# Building a minibinder around an arginine

An arginine on one helix of a Marinobacterium dehydrogenase is the landmark of this binding site. A 91-residue minibinder starts with its second and third helices gathered around that side chain, while aromatic residues near its C-terminus lie across a neighbouring, largely nonpolar surface. All structures and binding effects described here are computed, and none is measured.

The target sequence: MTDFHTYHLNLLKLAYNNLIKQPPFDDPAITSVDAEFLEQFAALTEGFEQHEPWVYEEGPLLISRLVRAYPHLVHLVARDLFWLFGGDCLHHMPDEELALFSQLDEARAEAERKGEAFDYLAERTRLFN

The starting binder: HLSPEEVKELEEEFDEELEEAIAALREAQARGASEEELEEAEEEIRELRREIVEILDAAEAENKRAGDLKTARMIDKYLNSVAFRAYFTIH

Structure prediction before any mutation:
């Protein structure tokens, strides 16, 4: 059973680990601008782990920077993280995908109202096939 | 550097081109076009994004140097929109 928080934390860690293996991040001569992006990503991951509310202000900005500056690497970051942080990107997410994420969130909210444990990974897998 | 009016005119022109390229990909998908046709339509969107970014990144930098931070922020928001539209259309 993987809950909501652990599910998304694992996605953040996975994204970070995949990004550091790719140009420009794998270059020993990495620029300060690119190094700062990685630092912001790591800080966001730690803030999310600690349930810090500022991540929901900074997360959307980091996603925008990813898509703008590193378009060839965006596929390494799960769509779930776009939904999690939201922001301007949700205006452009396909309606079908928005509906699936909304259904997943509603199922989680229903389980919480009933005081039931919610296996987020299992339900996410079921809804997205 | 560009005025807010000039930025809006460019955005309208780019939006027309983007809408046409996106519609072409959507139509190709709907009729079950070959993998090669789909890749070509996707590449057209990527190329248009690159052109828009090249022009507007330069304009944003010039507006910042001129002290017109409001117009530069307008350009930045549009570039975010273009990047997301291209990404979600292709992926």
């Amino acid at each position: 059973m993987t809950d909501f928080h652990t599910y998304h934390l694992n996605l953040l860690k996975l994204a970070y680990n995949n990004l550091i293996k790719q140009p420009p991040f794998d270059d020993p001569a990495i620029t300060s601008v690119d190094a700062e992006f990685l630092e912001q990503f790591a800080a966001l991951t730690e803030g999310f782990e600690q349930h810090e509310p500022w991540v929901y202000e900074e997360g959307p900005l980091l996603i925008s920077r990813l898509v703008r500056a590193y378009p060839h690497l965006v596929h390494l970051v799960a769509r779930d993280l776009f939904w999690l942080f939201g922001g301007d990107c949700l205006h452009h997410m396909p309606d079908e995908e928005l509906a699936l994420f909304s259904q997943l969130d509603e199922a989680r909210a229903e389980a919480e109202r009933k005081g039931e444990a919610f296996d987020y990974l299992a339900e996410r897998t079921r809804l997205f096939n | 550097h560009l005025s807010p009016e000039e930025v809006k005119e460019l955005e309208e022109e780019f939006d027309e081109e983007l809408e046409e390229a996106i519609a072409a990909l959507r139509e190709a998908q709907a009729r079950g076009a070959s993998e090669e046709e789909l890749e070509e339509a996707e590449e057209e969107i990527r190329e248009l994004r690159r052109e828009i970014v090249e022009i507007l990144d330069a304009a944003e930098a010039e507006n910042k140097r001129a002290g017109d931070l409001k117009t530069a922020r307008m350009i930045d928001k549009y570039l975010n929109s273009v990047a997301f539209r291209a990404y979600f259309t292709i992926h």

Each trial makes one or more substitutions in the best binder so far, the current lead, and is compared with it.

## Around target Arg68 and Pro71

What does p.Arg49Gln do in the binder's second helix? It is predicted to be advantageous, and the variant becomes the current lead. Arg49 hydrogen bonds to the backbone of target Val67 and Arg68 and rests against Pro71, whereas the shorter, neutral glutamine makes no lasting contact. The contacts alone do not explain the gain.

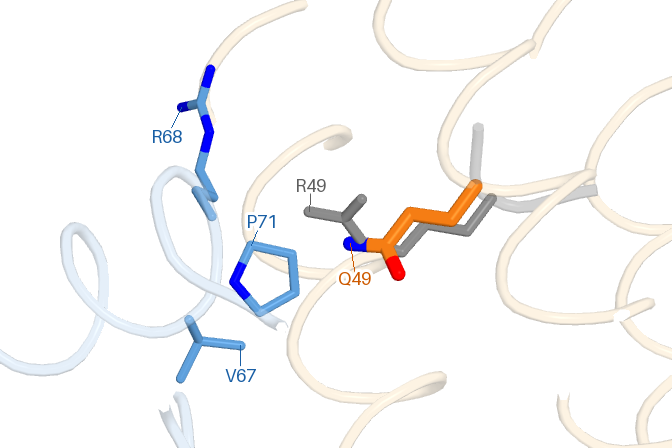
The p.Arg49Gln site, with the old side chain in gray, the new one in orange, and target Val67, Arg68 and Pro71 in blue. Here and below, any dashes link polar atoms that lie close in one sampled model; some don't hold up in repeat predictions, and the text doesn't count them.

How does p.Leu79Ala fare in the third helix? It is predicted to be strongly advantageous and is carried forward. Leucine lies against target Arg68, which alanine only grazes. Elsewhere, binder Gln49 gains a hydrogen bond to the target's Val67 backbone, binder Asn80 gains one to target Asp88, and binder Phe84 reaches target Phe82. Removing bulk may let the helices settle more comfortably around the arginine.

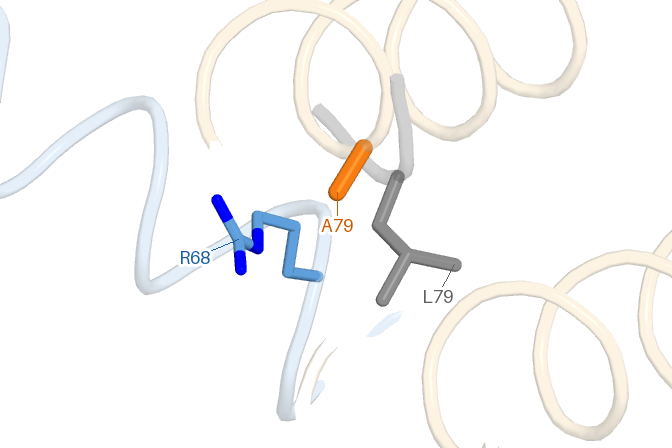
The p.Leu79Ala substitution beside target Arg68.

What follows from p.Arg46Ser in the second helix? The change is predicted to be damaging, so Arg46 stays. It only brushes target Pro71, and serine has no regular partner. However, the Gln49, Asn80 and Phe84 contacts gained in the previous trial disappear. Although binder Ala79 and Phe88 gain some packing, the losses suggest an indirect effect on how the binder sits.

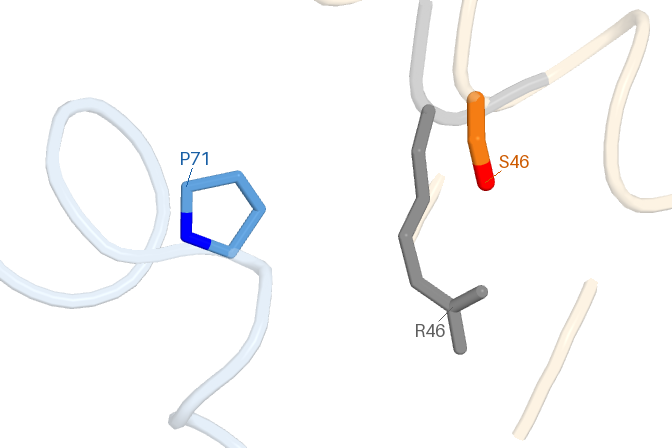
The p.Arg46Ser substitution near target Pro71.

## The third helix and target Asp88 and His92

What happens when p.Lys77Arg exchanges one positive side chain for another? It is predicted to be tolerated, with no clear change, and is not kept. The lysine's salt bridge with target Asp88 fades to a glancing contact, and binder Asn80 loses its hydrogen bond to the same aspartate. These links to Asp88 appear dispensable.

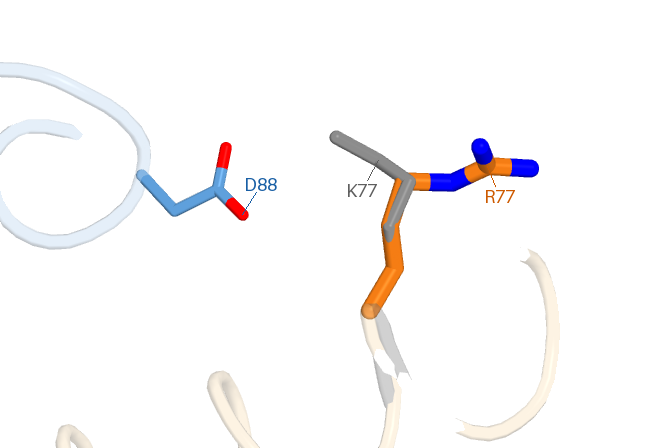
Target Asp88 alongside p.Lys77Arg.

How does the third helix take p.Ala79Tyr + p.Ala83Gln + p.Arg85Thr? The set is predicted to be severely damaging. In the current lead, Ala79 skims target Arg68, Ala83 nestles against target Val67 and Arg68, and Arg85 lies on target His92. The variant cannot be placed reliably, so its contacts are unknown. Crowding at the former alanines is plausible, but no single substitution can be blamed.

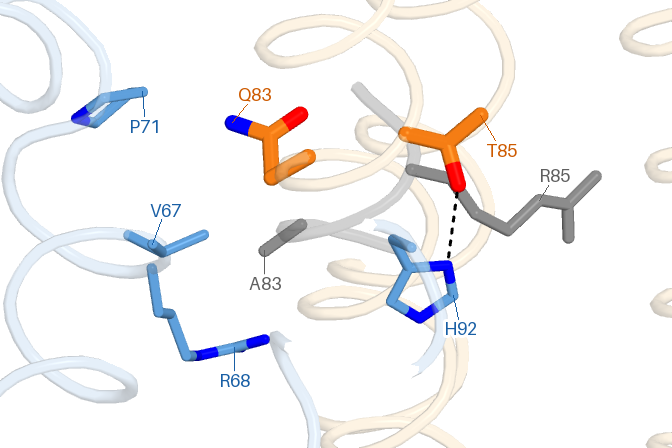
The p.Ala83Gln + p.Arg85Thr sites with target Val67, Arg68, Pro71 and His92.

What does p.Asn80Glu bring to the same helix? Its predicted effect is damaging. Neutral asparagine hydrogen bonds to both target Arg68 and Asp88. Glutamate bonds to target Ser64 instead and puts its negative charge near Asp88, while binder Asp76 loses its backbone hydrogen bond to Arg68. Repulsion between the acids probably contributes.

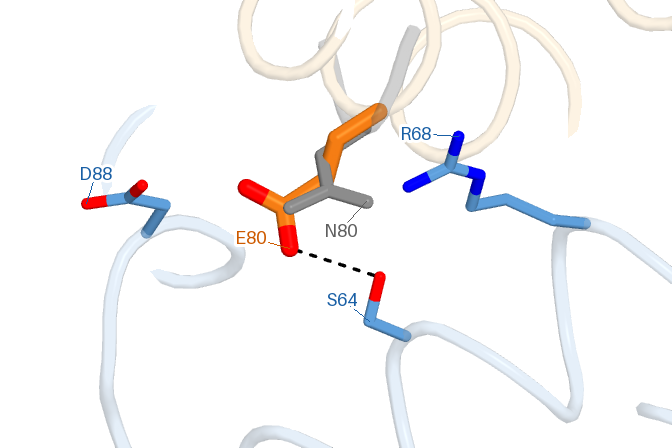
The p.Asn80Glu substitution among target Ser64, Arg68 and Asp88.

What comes of changing rings with p.Phe84His? This is predicted to be highly damaging. Phenylalanine fits among target Ile63, Ser64, Val67, Phe82, Asp88, Cys89 and His92. Histidine hydrogen bonds to Ser64 but keeps packing only with Val67, Cys89 and His92. A smaller, polar ring seems a poor replacement for broad hydrophobic coverage, even with a new hydrogen bond.

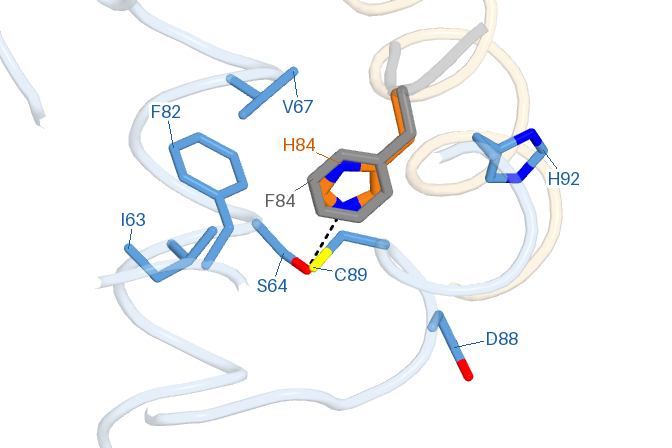
The p.Phe84His site with target residues including Ile63, Ser64, Val67, Cys89 and His92.

Where does p.Ala79Ser + p.Arg85Lys + p.Phe88Tyr leave the design? Together these are predicted to be damaging. Ser79 leans on target Arg68, Lys85 hardly reaches target His92, and Tyr88 retains the phenylalanine's target partners, Arg79, Cys89, His92, Met93 and Pro94. Binder Gln49 loses its hydrogen bond, and binder His91 leaves target Val74. The added hydroxyls may be costly to bury, though the trial isolates neither.

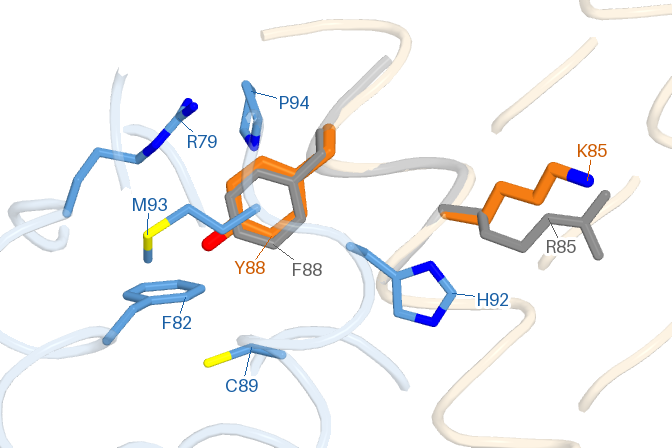
The p.Arg85Lys + p.Phe88Tyr sites with target Arg79, Phe82, Cys89, His92, Met93 and Pro94.

## Along the third helix and beyond

How much does the extra methylene of p.Asp76Glu matter? It is predicted to be severely damaging. Asp76 holds target Arg68 through a salt bridge and a backbone hydrogen bond, whereas glutamate scarcely meets it. Binder contacts with target Asp88 and Val74 also lapse. Since the charge is unchanged, the placement of the carboxylate is probably what counts.

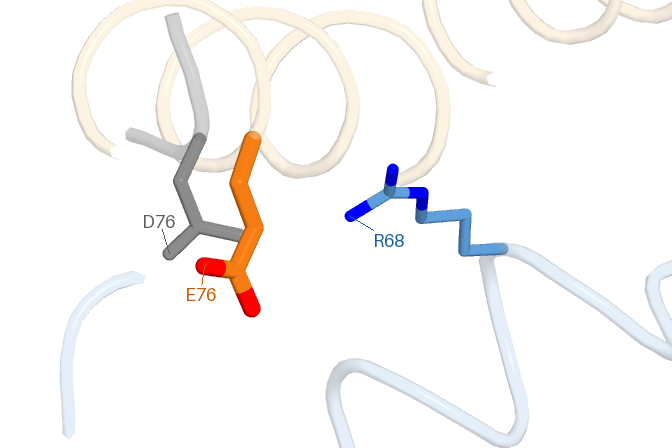
The p.Asp76Glu substitution next to target Arg68.

What is the effect of p.Tyr87Gln, late in the third helix? The prediction is that it is damaging. Tyrosine spans target Val67, Val74, Arg79 and Phe82 and hydrogen bonds to that arginine. Glutamate keeps Val67 and Val74 and adds target Pro71, but gives up Arg79 and Phe82. A broad ring with a polar tip seems better suited to this mixed surface.

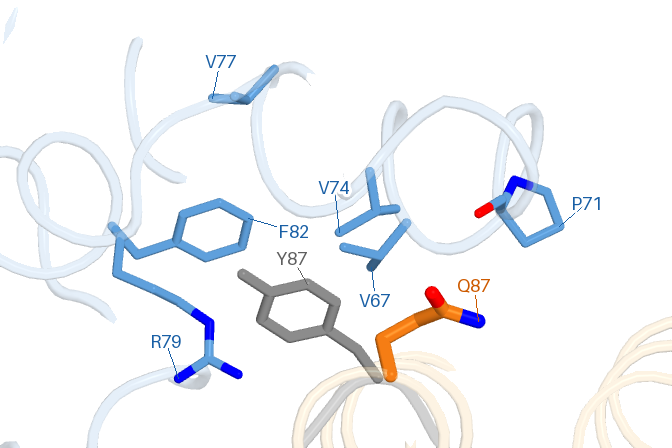
The p.Tyr87Gln site with target Val67, Pro71, Val74, Val77, Arg79 and Phe82.

What about p.Glu44Ala in the second helix? It is predicted to be tolerated, leaving the design about level, and the current lead stands. Neither side chain engages the target consistently, so removing this charge takes nothing obvious from the interface.

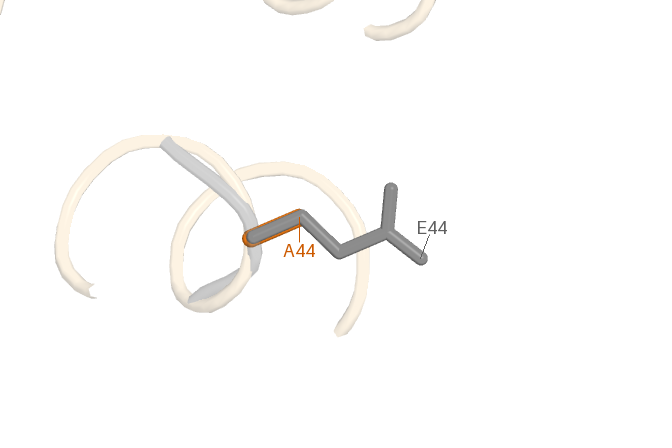
The p.Glu44Ala site, with no target residue near enough to draw.

How does the binder respond to p.Phe84Val + p.Arg85His + p.Phe88Gln? The combination is predicted to be very damaging, and no dependable bound arrangement emerges. The original residues all meet target His92, and the phenylalanines together cover the target from Val67 to Met93 and Pro94. Losing both rings probably removes much of the hydrophobic anchor, though the individual effects cannot be separated.

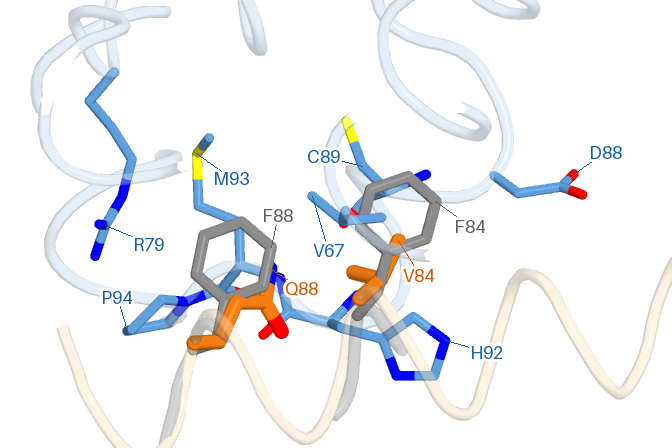
The p.Phe84Val + p.Phe88Gln substitutions laid onto the earlier design's pose, with target residues including Val67, Cys89, His92 and Met93.

## The second and third helices at target Arg68

What results from p.Gln49Arg + p.Arg50Asn + p.Arg85Lys? This set is predicted to be advantageous and joins Ala79 in the current lead. The restored Arg49 hydrogen bonds to the backbone of target Val67 and Arg68 and lies against Pro71. Asn50 grazes that proline as Arg50 does, and Lys85 maintains the contact with target His92.

Binder Ala79 now presses on target Arg68, binder Phe88 takes over target Phe82 from Phe84, and the Asn80 bond to target Asp88 and His91 contact with target Val74 go. No substitution earns the credit alone. Because removing Arg49 is favored in the first trial, its value may depend on its neighbours, or the other changes may supply the gain.

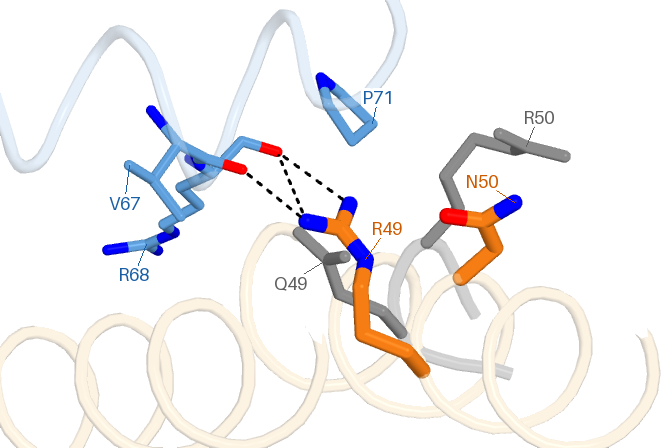
The p.Gln49Arg + p.Arg50Asn sites with target Val67, Arg68 and Pro71.

What does p.Glu11Met + p.Glu20Ala + p.Asp57Asn change? It is predicted to be tolerated, with no real difference, and is not adopted. Positions 11 and 20, in the binder's first helix, have no lasting target partners before or after. At 57, in the second helix, a salt bridge to target Arg68 becomes a hydrogen bond, which may be an adequate substitute.

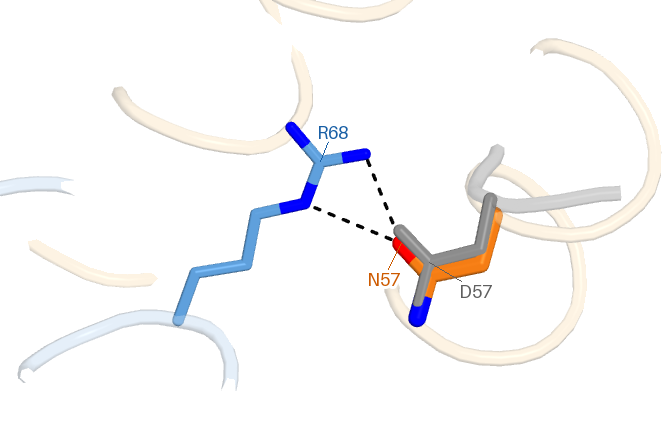
Target Arg68 alongside p.Asp57Asn.

How does p.Asp57Glu + p.Ala79Gln + p.Asn80Asp turn out? These substitutions are predicted to be strongly damaging. Gln79 still lies against target Arg68, Asp80 forms a salt bridge with it, and binder Lys77 pairs with target Asp88. Yet Glu57 lets go of Arg68, and binder Glu60 loses its salt bridge there too. The new charge pairs apparently cannot make up for the original arrangement, although added bulk at 79 could also contribute.

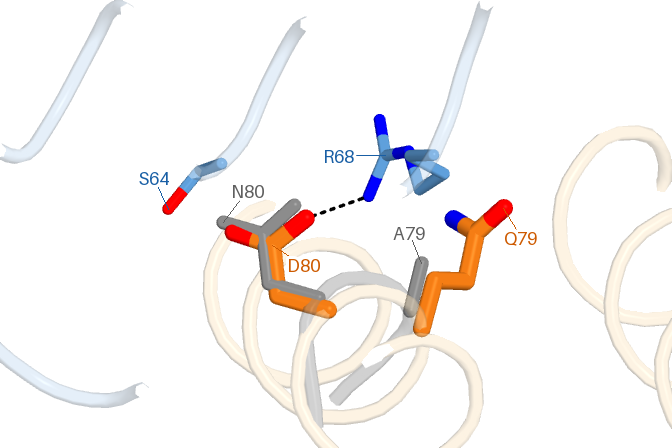
The p.Ala79Gln + p.Asn80Asp sites with target Ser64 and Arg68.

And what of p.Asp57Ala alone? It is predicted to be damaging. The salt bridge to target Arg68 dwindles to a faint touch, while binder Val53 gains packing against the arginine. Read alongside the asparagine and glutamate variants, this suggests that position 57 needs a polar group at the proper reach.

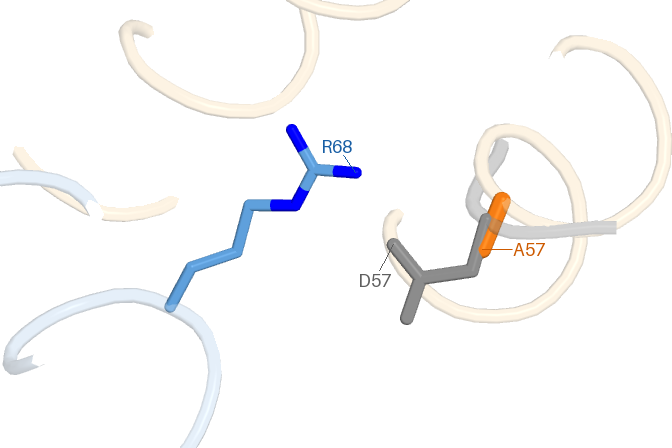
The p.Asp57Ala substitution beside target Arg68.

## Across the interface and its margins

What happens with p.Arg49Trp + p.Glu60Trp + p.Phe84Leu? The predicted outcome is severely damaging. Trp49 stays against target Pro71 but loses the arginine's hydrogen bonds to the target backbone, and Trp60 forfeits the salt bridge with target Arg68. Leu84 keeps the phenylalanine's partners, yet binder Tyr87 parts from target Arg79 and Phe82. With losses so widespread, the trial cannot tell whether leucine alone would serve.

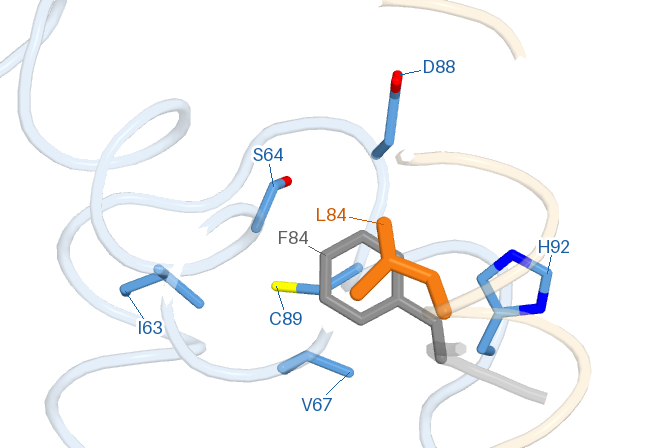
The p.Phe84Leu site with target Ile63, Ser64, Val67, Asp88, Cys89 and His92.

How does p.His1Ser + p.Leu2Met + p.Arg46Glu compare? It is predicted to be tolerated, roughly matching the current lead without replacing it. Neither the N-terminal residues nor position 46 holds a target contact, before or after. Since charge reversal at 46 passes here, the earlier serine result is unlikely to reflect a simple need for positive charge.

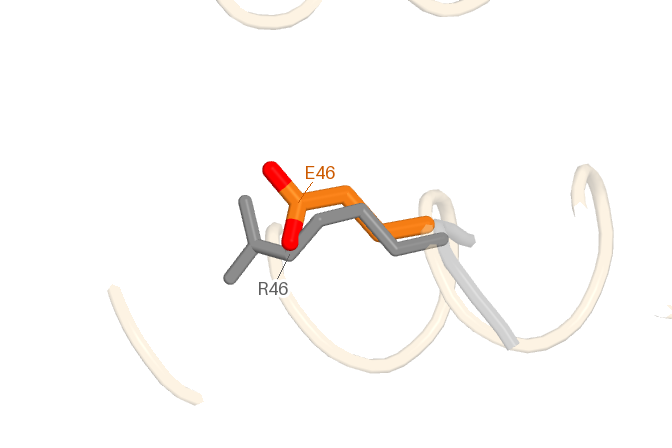
The p.Arg46Glu site, with no target residue close enough to show.

What does p.Val53Phe do in the second helix? It is predicted to be highly damaging. Valine only skims target Arg68, while phenylalanine sits against it. Meanwhile, binder Arg49 loses its hydrogen bonds to the target backbone, and the backbone of binder His91 loses its bond to target Arg79. The ring may wedge the binder out of position, gaining local contact at a wider cost.

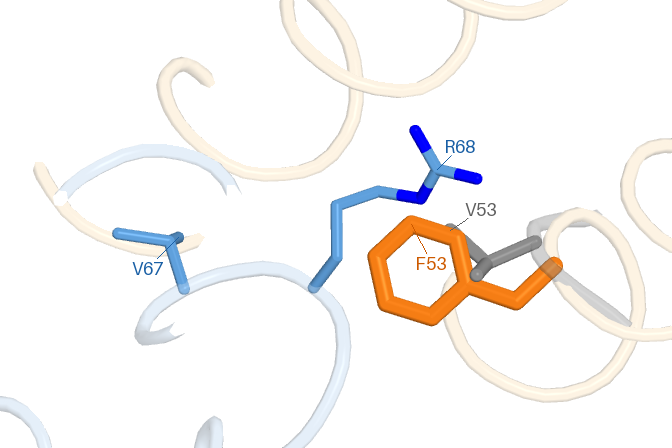
The p.Val53Phe substitution with target Val67 and Arg68.

## The whole interface

The best design overall carries p.Arg50Asn + p.Leu79Ala + p.Arg85Lys, with position 49 back at its starting arginine. It is predicted to be far better than the start, and its interface is modelled with confidence.

Its sequence: HLSPEEVKELEEEFDEELEEAIAALREAQARGASEEELEEAEEEIRELRNEIVEILDAAEAENKRAGDLKTARMIDKYANSVAFKAYFTIH

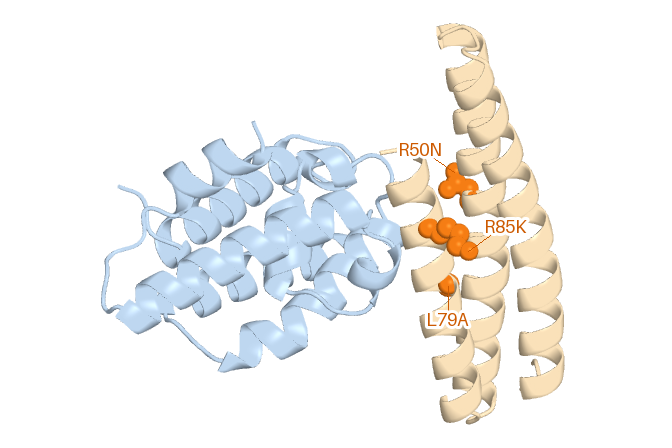
The whole final complex, with the target in pale blue, the binder in pale orange and the side chains that differ from the start as orange spheres.

The predictions favor a closely fitted polar cradle for target Arg68: aspartate at binder position 76, aspartate or perhaps asparagine at 57, glutamate at 60 and neutral asparagine at 80. Alanines at 79 and 83 appear to leave the arginine room, with the direct evidence coming from 79. Binder Arg49 can bond to the nearby target backbone, though its own benefit is uncertain.

On the neighbouring surface they favor aromatic side chains: binder Phe84 between target Val67 and His92, binder Tyr87 against target Val74, Arg79 and Phe82, and binder Phe88 beside target Met93 and Pro94. They argue against adding bulk around target Arg68, lengthening the aspartates that hold it, bringing an acid close to target Asp88, or replacing the aromatic anchors with smaller polar residues.